# Nanobody mutations at the interface with a Nocardia primase/polymerase domain protein

The target is the DNA primase/polymerase bifunctional N-terminal domain-containing protein from unclassified Nocardia.

Target sequence (possibly one domain of the protein): MQFAACQPVLVCGAEFGAIDMPSVLGGHVLPLLSFSSVPVIADSRRTRWTFLVGIAPPQPGPVRADPTLVEYGVVQRARGQRVLLPVSNSGTGSQWANEPAPGGGTPQASSVLASAARVIASMTGLR

Starting nanobody, numbered sequentially: QVQLVESGGGLVQAGGSLRLSCAASGRTDGSPSMAWFRQAPGKEREFVAAVFPDLKNKYADSVKGRFTISRDNAKNTVFLQMNSLKPEDTAVYYCAAIGLDVNGGRLRRTTYWGQGTQVTVSS

The predicted pose of the binder on its target:
Amino acid sequence: MQFAACQPVLVCGAEFGAIDMPSVLGGHVLPLLSFSSVPVIADSRRTRWTFLVGIAPPQPGPVRADPTLVEYGVVQRARGQRVLLPVSNSGTGSQWANEPAPGGGTPQASSVLASAARVIASMTGLR
Amino acid sequence: QVQLVESGGGLVQAGGSLRLSCAASGRTDGSPSMAWFRQAPGKEREFVAAVFPDLKNKYADSVKGRFTISRDNAKNTVFLQMNSLKPEDTAVYYCAAIGLDVNGGRLRRTTYWGQGTQVTVSS
Repeated sequence: MQFAACQPVLVCGAEFGAIDMPSVLGGHVLPLLSFSSVPVIADSRRTRWTFLVGIAPPQPGPVRADPTLVEYGVVQRARGQRVLLPVSNSGTGSQWANEPAPGGGTPQASSVLASAARVIASMTGLR
Repeated sequence: QVQLVESGGGLVQAGGSLRLSCAASGRTDGSPSMAWFRQAPGKEREFVAAVFPDLKNKYADSVKGRFTISRDNAKNTVFLQMNSLKPEDTAVYYCAAIGLDVNGGRLRRTTYWGQGTQVTVSS
């Protein structure tokens, strides 16, 4: 029996989802959002952040990806994809980069994606 | 706050190579984005290449496959390896450091420029 089988999981669906991005982008996106309790998970290598998001209204079909976001590694997880939620901060696995607060909500997926697009444009819009 | 010093420019024959260096001093914590721009006589300054923290490098189409940007974080130095040089590459090359921050829910970009180094490619 593996301890990983006891780890809580969020399954992405019509009402809740997850957006992955490089941690460097996430570090600028997080303070642009109006929530202080935005749930953000860092992967084990601390190079990718996963934002837990709400989706309203629920979308019945696949969301069309913005090519600029995809180019820079900003990806909304598909329906049915799983997000392993951190259980403890051991220093060797995924952990909360920003912990959810009791009674706190989630940002809208559209807000996170829009903020990521603004950061990318500001960072890489060189001419 | 940030001071940038370019070096490595000079005269080279077409088809040759040069390596530019840009040493950064001052406040460069947080691994800022670094870039090279160039300005030929009578032309506007144009983007050449950029290196971003933990993101893929960016190149102008005119230099892709010939130029490579890299950085040495231990020395706060960024490099531009220029191969297969053409007379059209003749320009003053400027190093830039690009800071990005969020203040009061707003993004702010600040660009610091070096003094430039001349690259001349003869036919």

All structures and changes in binding described here come from computation, not experiment.

## 1. p.Ser33Phe + p.Asp54Tyr + p.Lys56Pro

Predicted binding is greatly reduced, and the starting nanobody remains the parent sequence. In the parent, CDR1 Ser33 grazes target Met123, CDR2 Asp54 has no steady partner, and CDR2 Lys56 forms a salt bridge with target Glu71. Proline cannot supply that charge, but the mutant has no reliable modelled structure, and the three effects cannot be separated.

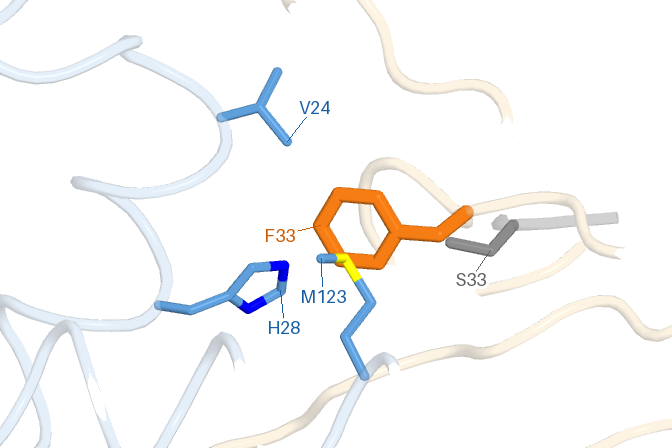
p.Ser33Phe near target Val24, His28 and Met123, with the old side chain gray, the new one orange and target residues blue. These views use one predicted model apiece and draw its polar contacts as dashes; some don't hold up in repeat predictions, and the text doesn't count them.

## 2. p.Pro53Arg

This mutation is predicted to diminish binding sharply and is discarded. CDR2 Pro53 rests against target Val24, whereas the mutant cannot be placed with confidence. A long, positively charged side chain may be poorly suited to this nonpolar contact.

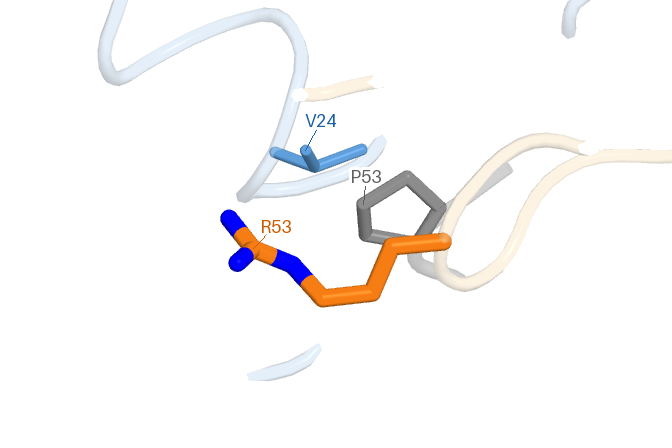
p.Pro53Arg beside target Val24.

## 3. p.Ala35Thr + p.Phe52Thr + p.Leu107Tyr

Predicted binding is strongly reduced, so the parent sequence stands. CDR1 Ala35 only brushes target Leu126, but CDR2 Phe52 covers target Met123, Thr124 and Leu126, and CDR3 Leu107 meets target Leu32, Val119 and Ser122. Replacing the Phe52 ring with a small polar group could cost hydrophobic contact, although no dependable complex emerges and no mutation is isolated.

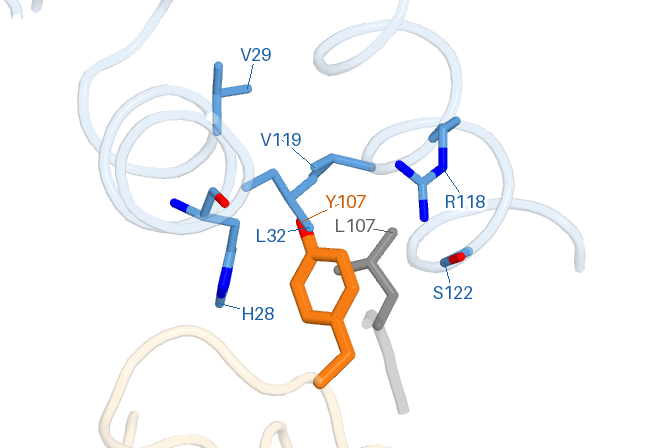
p.Leu107Tyr overlaid on the parent pose, near target Leu32, Arg118, Val119 and Ser122.

## 4. p.Ser33Arg + p.Ala50Lys + p.Arg109Tyr

The combination is predicted to diminish binding severely and is dropped. Binder Ser33 and CDR2 Ala50 lie at the edges of target Met123 and Leu126, respectively, while CDR3 Arg109 hydrogen-bonds to the backbone of target Ser122 and Gly125. The mutant's position is uncertain. Two new charges beside nonpolar residues and removal of the arginine donor are both plausible costs.

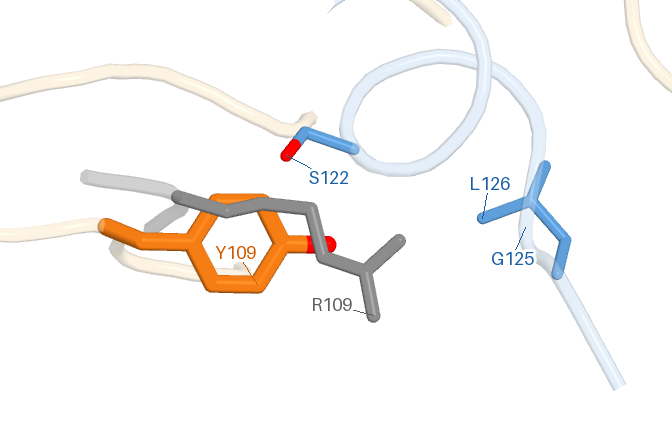
p.Arg109Tyr overlaid on the parent pose, beside target Ser122, Gly125 and Leu126.

## 5. p.Ser33Phe

Predicted binding is reduced, and serine is retained. The light contact of binder Ser33 with target Met123 gives way to a complex too uncertain to interpret. Phenylalanine often pairs well with methionine, but there may be too little room here. This mutation could therefore account for part of the loss in design 1.

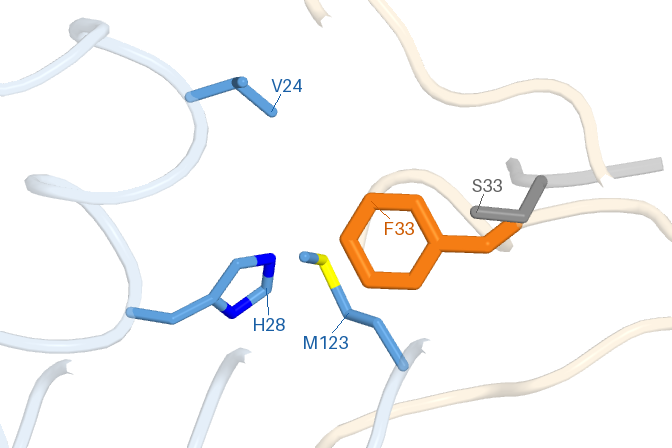
p.Ser33Phe among target Val24, His28 and Met123.

## 6. p.Asp54Tyr + p.Leu55Gly + p.Lys56Pro

Predicted binding is improved, and this design becomes the parent sequence. Where Asp54 had no stable contact, binder Tyr54 lies against target Pro22, Val24, Leu25 and Tyr72, the patch previously occupied by Leu55. Binder Gly55 only skims target Glu71 and Tyr72, and Pro56 rests on both, without the former salt bridge. Elsewhere, binder Pro53 gains target Met123, while binder Phe47 and Ile98 lose their close contacts with target Arg127 and Leu126, respectively.

An aromatic ring suits this largely nonpolar patch, and glycine may provide the space or backbone freedom to seat it. Design 1 also carries Tyr54 and Pro56, but with Leu55 and Phe33, so context appears to matter. The credit belongs to the three mutations jointly.

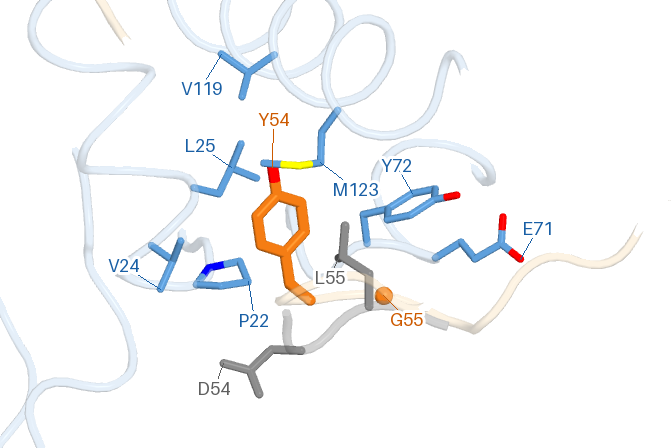
p.Asp54Tyr + p.Leu55Gly near target Pro22, Val24, Leu25, Glu71 and Tyr72, with the old binder overlaid on the new pose.

## 7. p.Pro53Arg + p.Asn57Asp + p.Asp101Glu

Relative to the new parent, predicted binding is greatly reduced, and the design is set aside. Binder Pro53 contacts target Val24 and Met123, whereas CDR2 Asn57 and CDR3 Asp101 have no lasting target partners. No credible complex is obtained. Given design 2, the arginine is the likeliest cause.

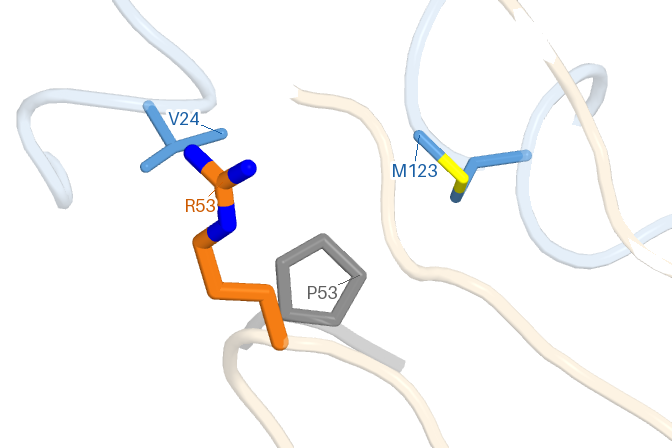
p.Pro53Arg overlaid on the parent pose, beside target Val24 and Met123.

## 8. p.Ser33Phe + p.Asp101Glu + p.Arg106Lys

These mutations are predicted to diminish binding and are not kept. Binder Phe33 engages target Met123 more fully than serine does, and Tyr54 also reaches it. In CDR3, Glu101 still lacks a partner, and Lys106, like the arginine, merely grazes target Leu32. However, binder Lys58 loses its hydrogen bond to the target Thr124 backbone, and Leu100 loses target Ser122. The added ring may gain contact at the expense of the surrounding fit.

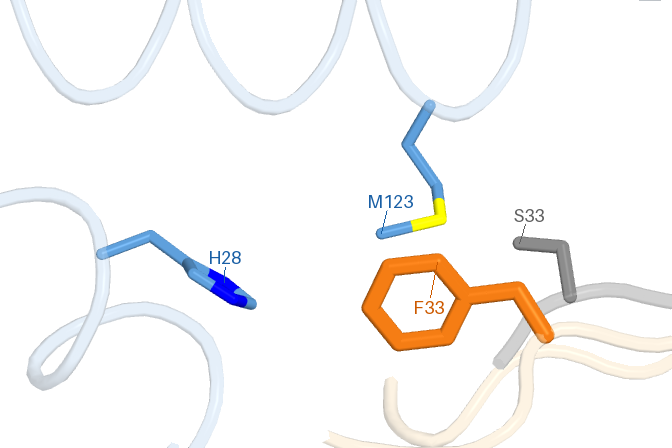
p.Ser33Phe beside target His28 and Met123.

## 9. p.Pro53Ala + p.Gly55Ala + p.Leu107Tyr

Predicted binding is heavily reduced, leaving design 6 as the parent. There, binder Pro53 meets target Val24 and Met123, Gly55 skims target Glu71 and Tyr72, and Leu107 lies on target Val119 and Ser122. The mutant's contacts are unresolved. The alanines could alter the CDR2 conformation, or tyrosine could crowd the target helix.

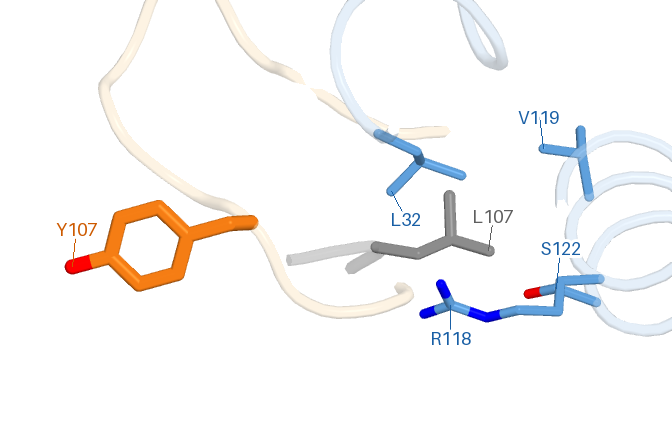
p.Leu107Tyr overlaid on the parent pose, near target Leu32, Arg118, Val119 and Ser122.

## 10. p.Pro53Leu + p.Leu107Ile + p.Arg109Ser

This set is predicted to diminish binding greatly and is rejected. It changes three contacting binder residues, and no trustworthy placement results. Serine is probably too short to reproduce the hydrogen bonds from binder Arg109 to target Ser122 and Gly125. Leucine at 53 and isoleucine at 107 stay nonpolar but change shape, so they may also contribute.

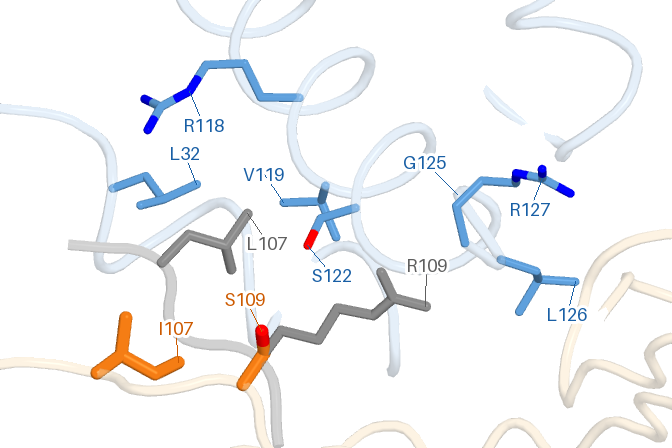
p.Leu107Ile + p.Arg109Ser overlaid on the parent pose, near target Val119, Ser122, Gly125 and Arg127.

## 11. p.Ala35Val + p.Tyr54Trp + p.Leu107Val

Predicted binding is sharply reduced, and the parent is retained. Binder Val35 reaches target Leu126, which alanine does not steadily touch in the parent. Trp54 keeps the tyrosine's partners and adds target Ile120 and Met123, and Ser33 moves closer to that methionine. Against these gains, binder Val107 trades target Val119 and Ser122 for Leu32 and Arg118, and the Lys58 bond to target Thr124 disappears. The contacts do not readily explain so large a loss.

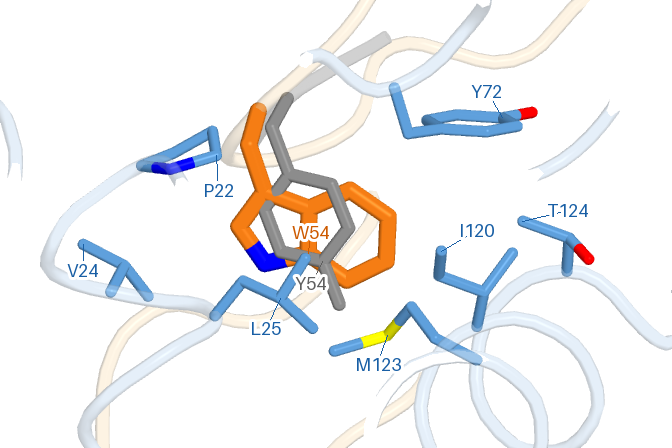
p.Tyr54Trp among target Pro22, Val24, Leu25, Tyr72, Ile120 and Met123.

## 12. p.Pro53Arg

On the design 6 background, predicted binding is greatly reduced, and the mutation is not adopted. Binder Pro53 touches target Val24 and Met123, while the arginine variant has no well-defined pose. Together with design 2, this suggests that arginine is unfavorable with either version of CDR2.

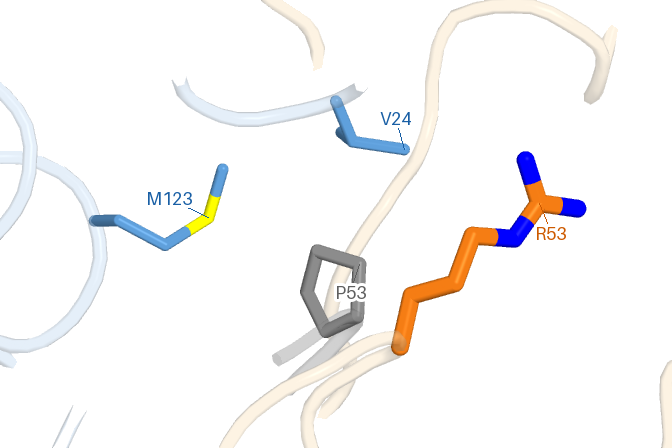
p.Pro53Arg overlaid on the parent pose, next to target Val24 and Met123.

## 13. p.Pro53Glu

The mutation is predicted to boost binding, and this design becomes the parent sequence. Binder Glu53 keeps the contact with target Val24 but gives up Met123, which binder Tyr54 now reaches. Framework Phe37 gains target Arg127, while Lys58 loses its bond to the target Thr124 backbone.

Position 53 thus needs neither proline nor an uncharged residue. Glutamate's sign of charge or shorter reach may distinguish it from arginine, but no salt bridge appears, and the contacts leave the reason open.

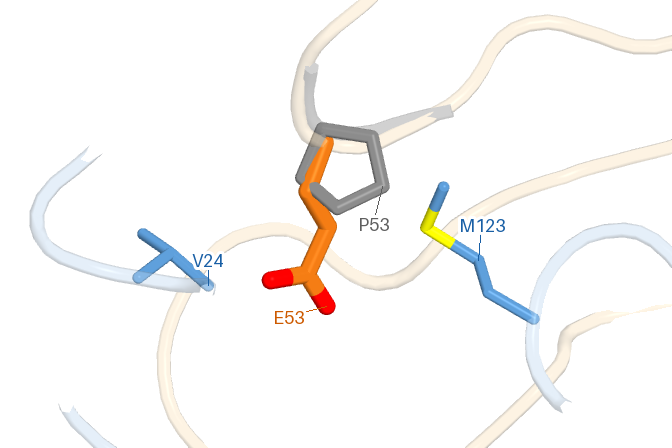
p.Pro53Glu beside target Val24 and Met123.

## 14. p.Ser33Phe

Predicted binding is strongly reduced, so design 13 remains the parent. Binder Phe33 presses against target Met123 and Leu126, where serine only brushes the methionine. Meanwhile, binder Phe52 loses target Leu126, and Leu100 loses target Ser122. The ring appears to displace established contacts, consistent with crowding in designs 5 and 8.

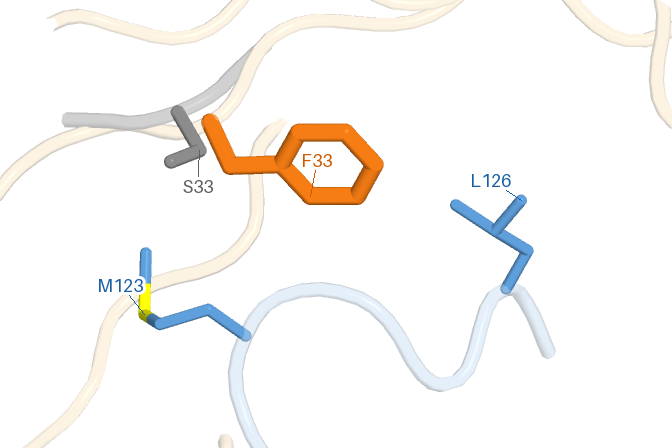
p.Ser33Phe against target Met123 and Leu126.

## 15. p.Ile98Val + p.Val102Ile + p.Gly105Val

These CDR3 mutations are predicted to diminish binding severely and are discarded. In the parent, Ile98 lightly touches target Met123 and Leu126, Val102 sits against target His28, Pro31 and Leu32, and Gly105 skirts the latter two. The mutant cannot be positioned reliably. Extra bulk at 102 and 105, or lost glycine flexibility, may disturb the loop's fit.

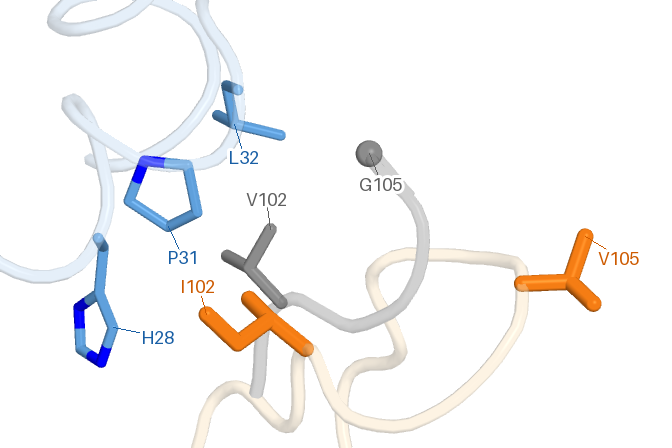
p.Val102Ile + p.Gly105Val overlaid on the parent pose, near target His28, Pro31 and Leu32.

## 16. p.Gly30Tyr

Predicted binding is greatly reduced, and glycine stays. CDR1 Gly30 has no consistent target contact, and the mutant yields no convincing complex, so contacts offer no explanation. The loop may depend on glycine's flexibility or small size.

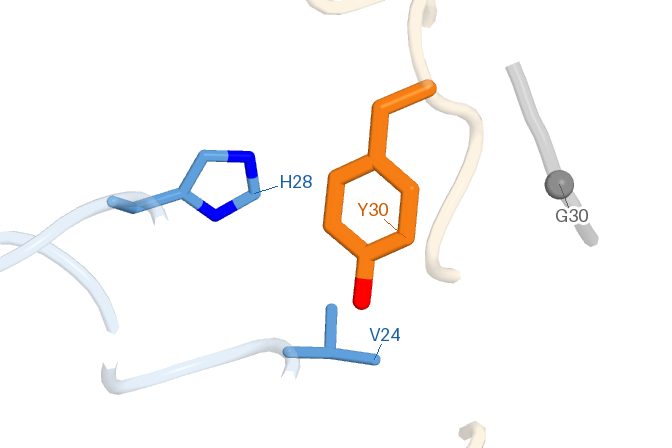
p.Gly30Tyr overlaid on the parent pose, near target Val24 and His28.

## 17. p.Gly30Tyr + p.Ser33Phe + p.Glu53Arg

Together, these mutations are predicted to diminish binding sharply, and the parent is kept. Binder Ser33 and Glu53 border target Met123 and Val24 in the parent, but the mutant's contacts cannot be assigned. Each new residue is unfavorable alone in an earlier design, and combining them brings no rescue.

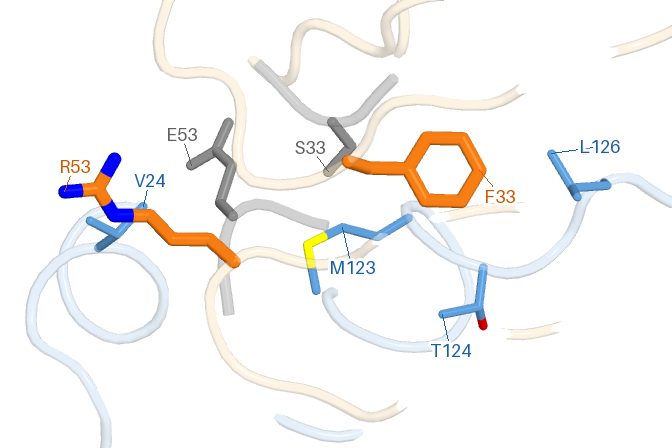
p.Ser33Phe + p.Glu53Arg near target Val24, Met123, Thr124 and Leu126.

## Final design and target preferences

Design 13 is the best overall, carrying p.Pro53Glu + p.Asp54Tyr + p.Leu55Gly + p.Lys56Pro. Its predicted binding is greatly improved over the start, with moderate confidence in the modelled interface.

Final sequence: QVQLVESGGGLVQAGGSLRLSCAASGRTDGSPSMAWFRQAPGKEREFVAAVFEYGPNKYADSVKGRFTISRDNAKNTVFLQMNSLKPEDTAVYYCAAIGLDVNGGRLRRTTYWGQGTQVTVSS

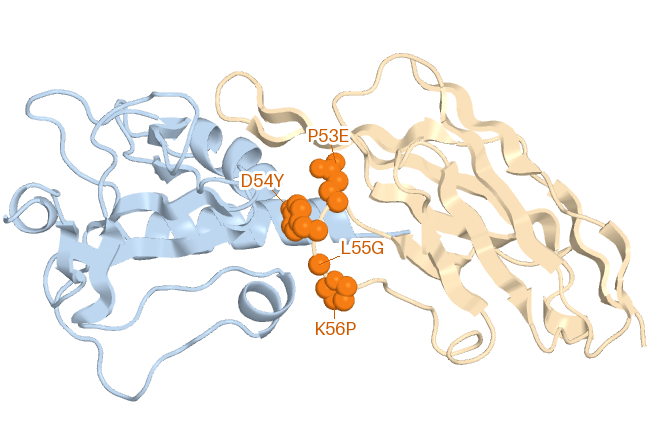
The final complex, with the target pale blue, the binder pale orange and side chains that differ from the start shown as orange spheres.

The predictions favor a mostly nonpolar interface with a remodelled CDR2. Binder Tyr54 covers target Pro22, Val24, Leu25, Tyr72 and Met123, accompanied by Gly55 and by Pro56 against target Glu71 and Tyr72. Glutamate is the preferred residue tested at binder position 53, beside target Val24. Neither the original salt bridge nor the Lys58 hydrogen bond appears essential.

Aromatic binder residues Phe37, Phe47 and Phe52 surround target Leu126. In CDR3, aliphatic Leu100, Val102 and Leu107 cover the helical surface formed by target His28, Pro31, Leu32, Val119, Ser122 and Met123. Binder Arg109 donates hydrogen bonds to the target Ser122 and Gly125 backbone, despite lying near the like-charged target Arg127. Phe52, Val102, Leu107 and Arg109 are mutated only in combinations, all unfavorable, so their individual requirements remain tentative.

The predictions argue most clearly against arginine at binder position 53, phenylalanine at 33 and tyrosine at 30. They favor keeping these CDR1 positions small and avoiding bulk that gains new contacts by displacing existing ones.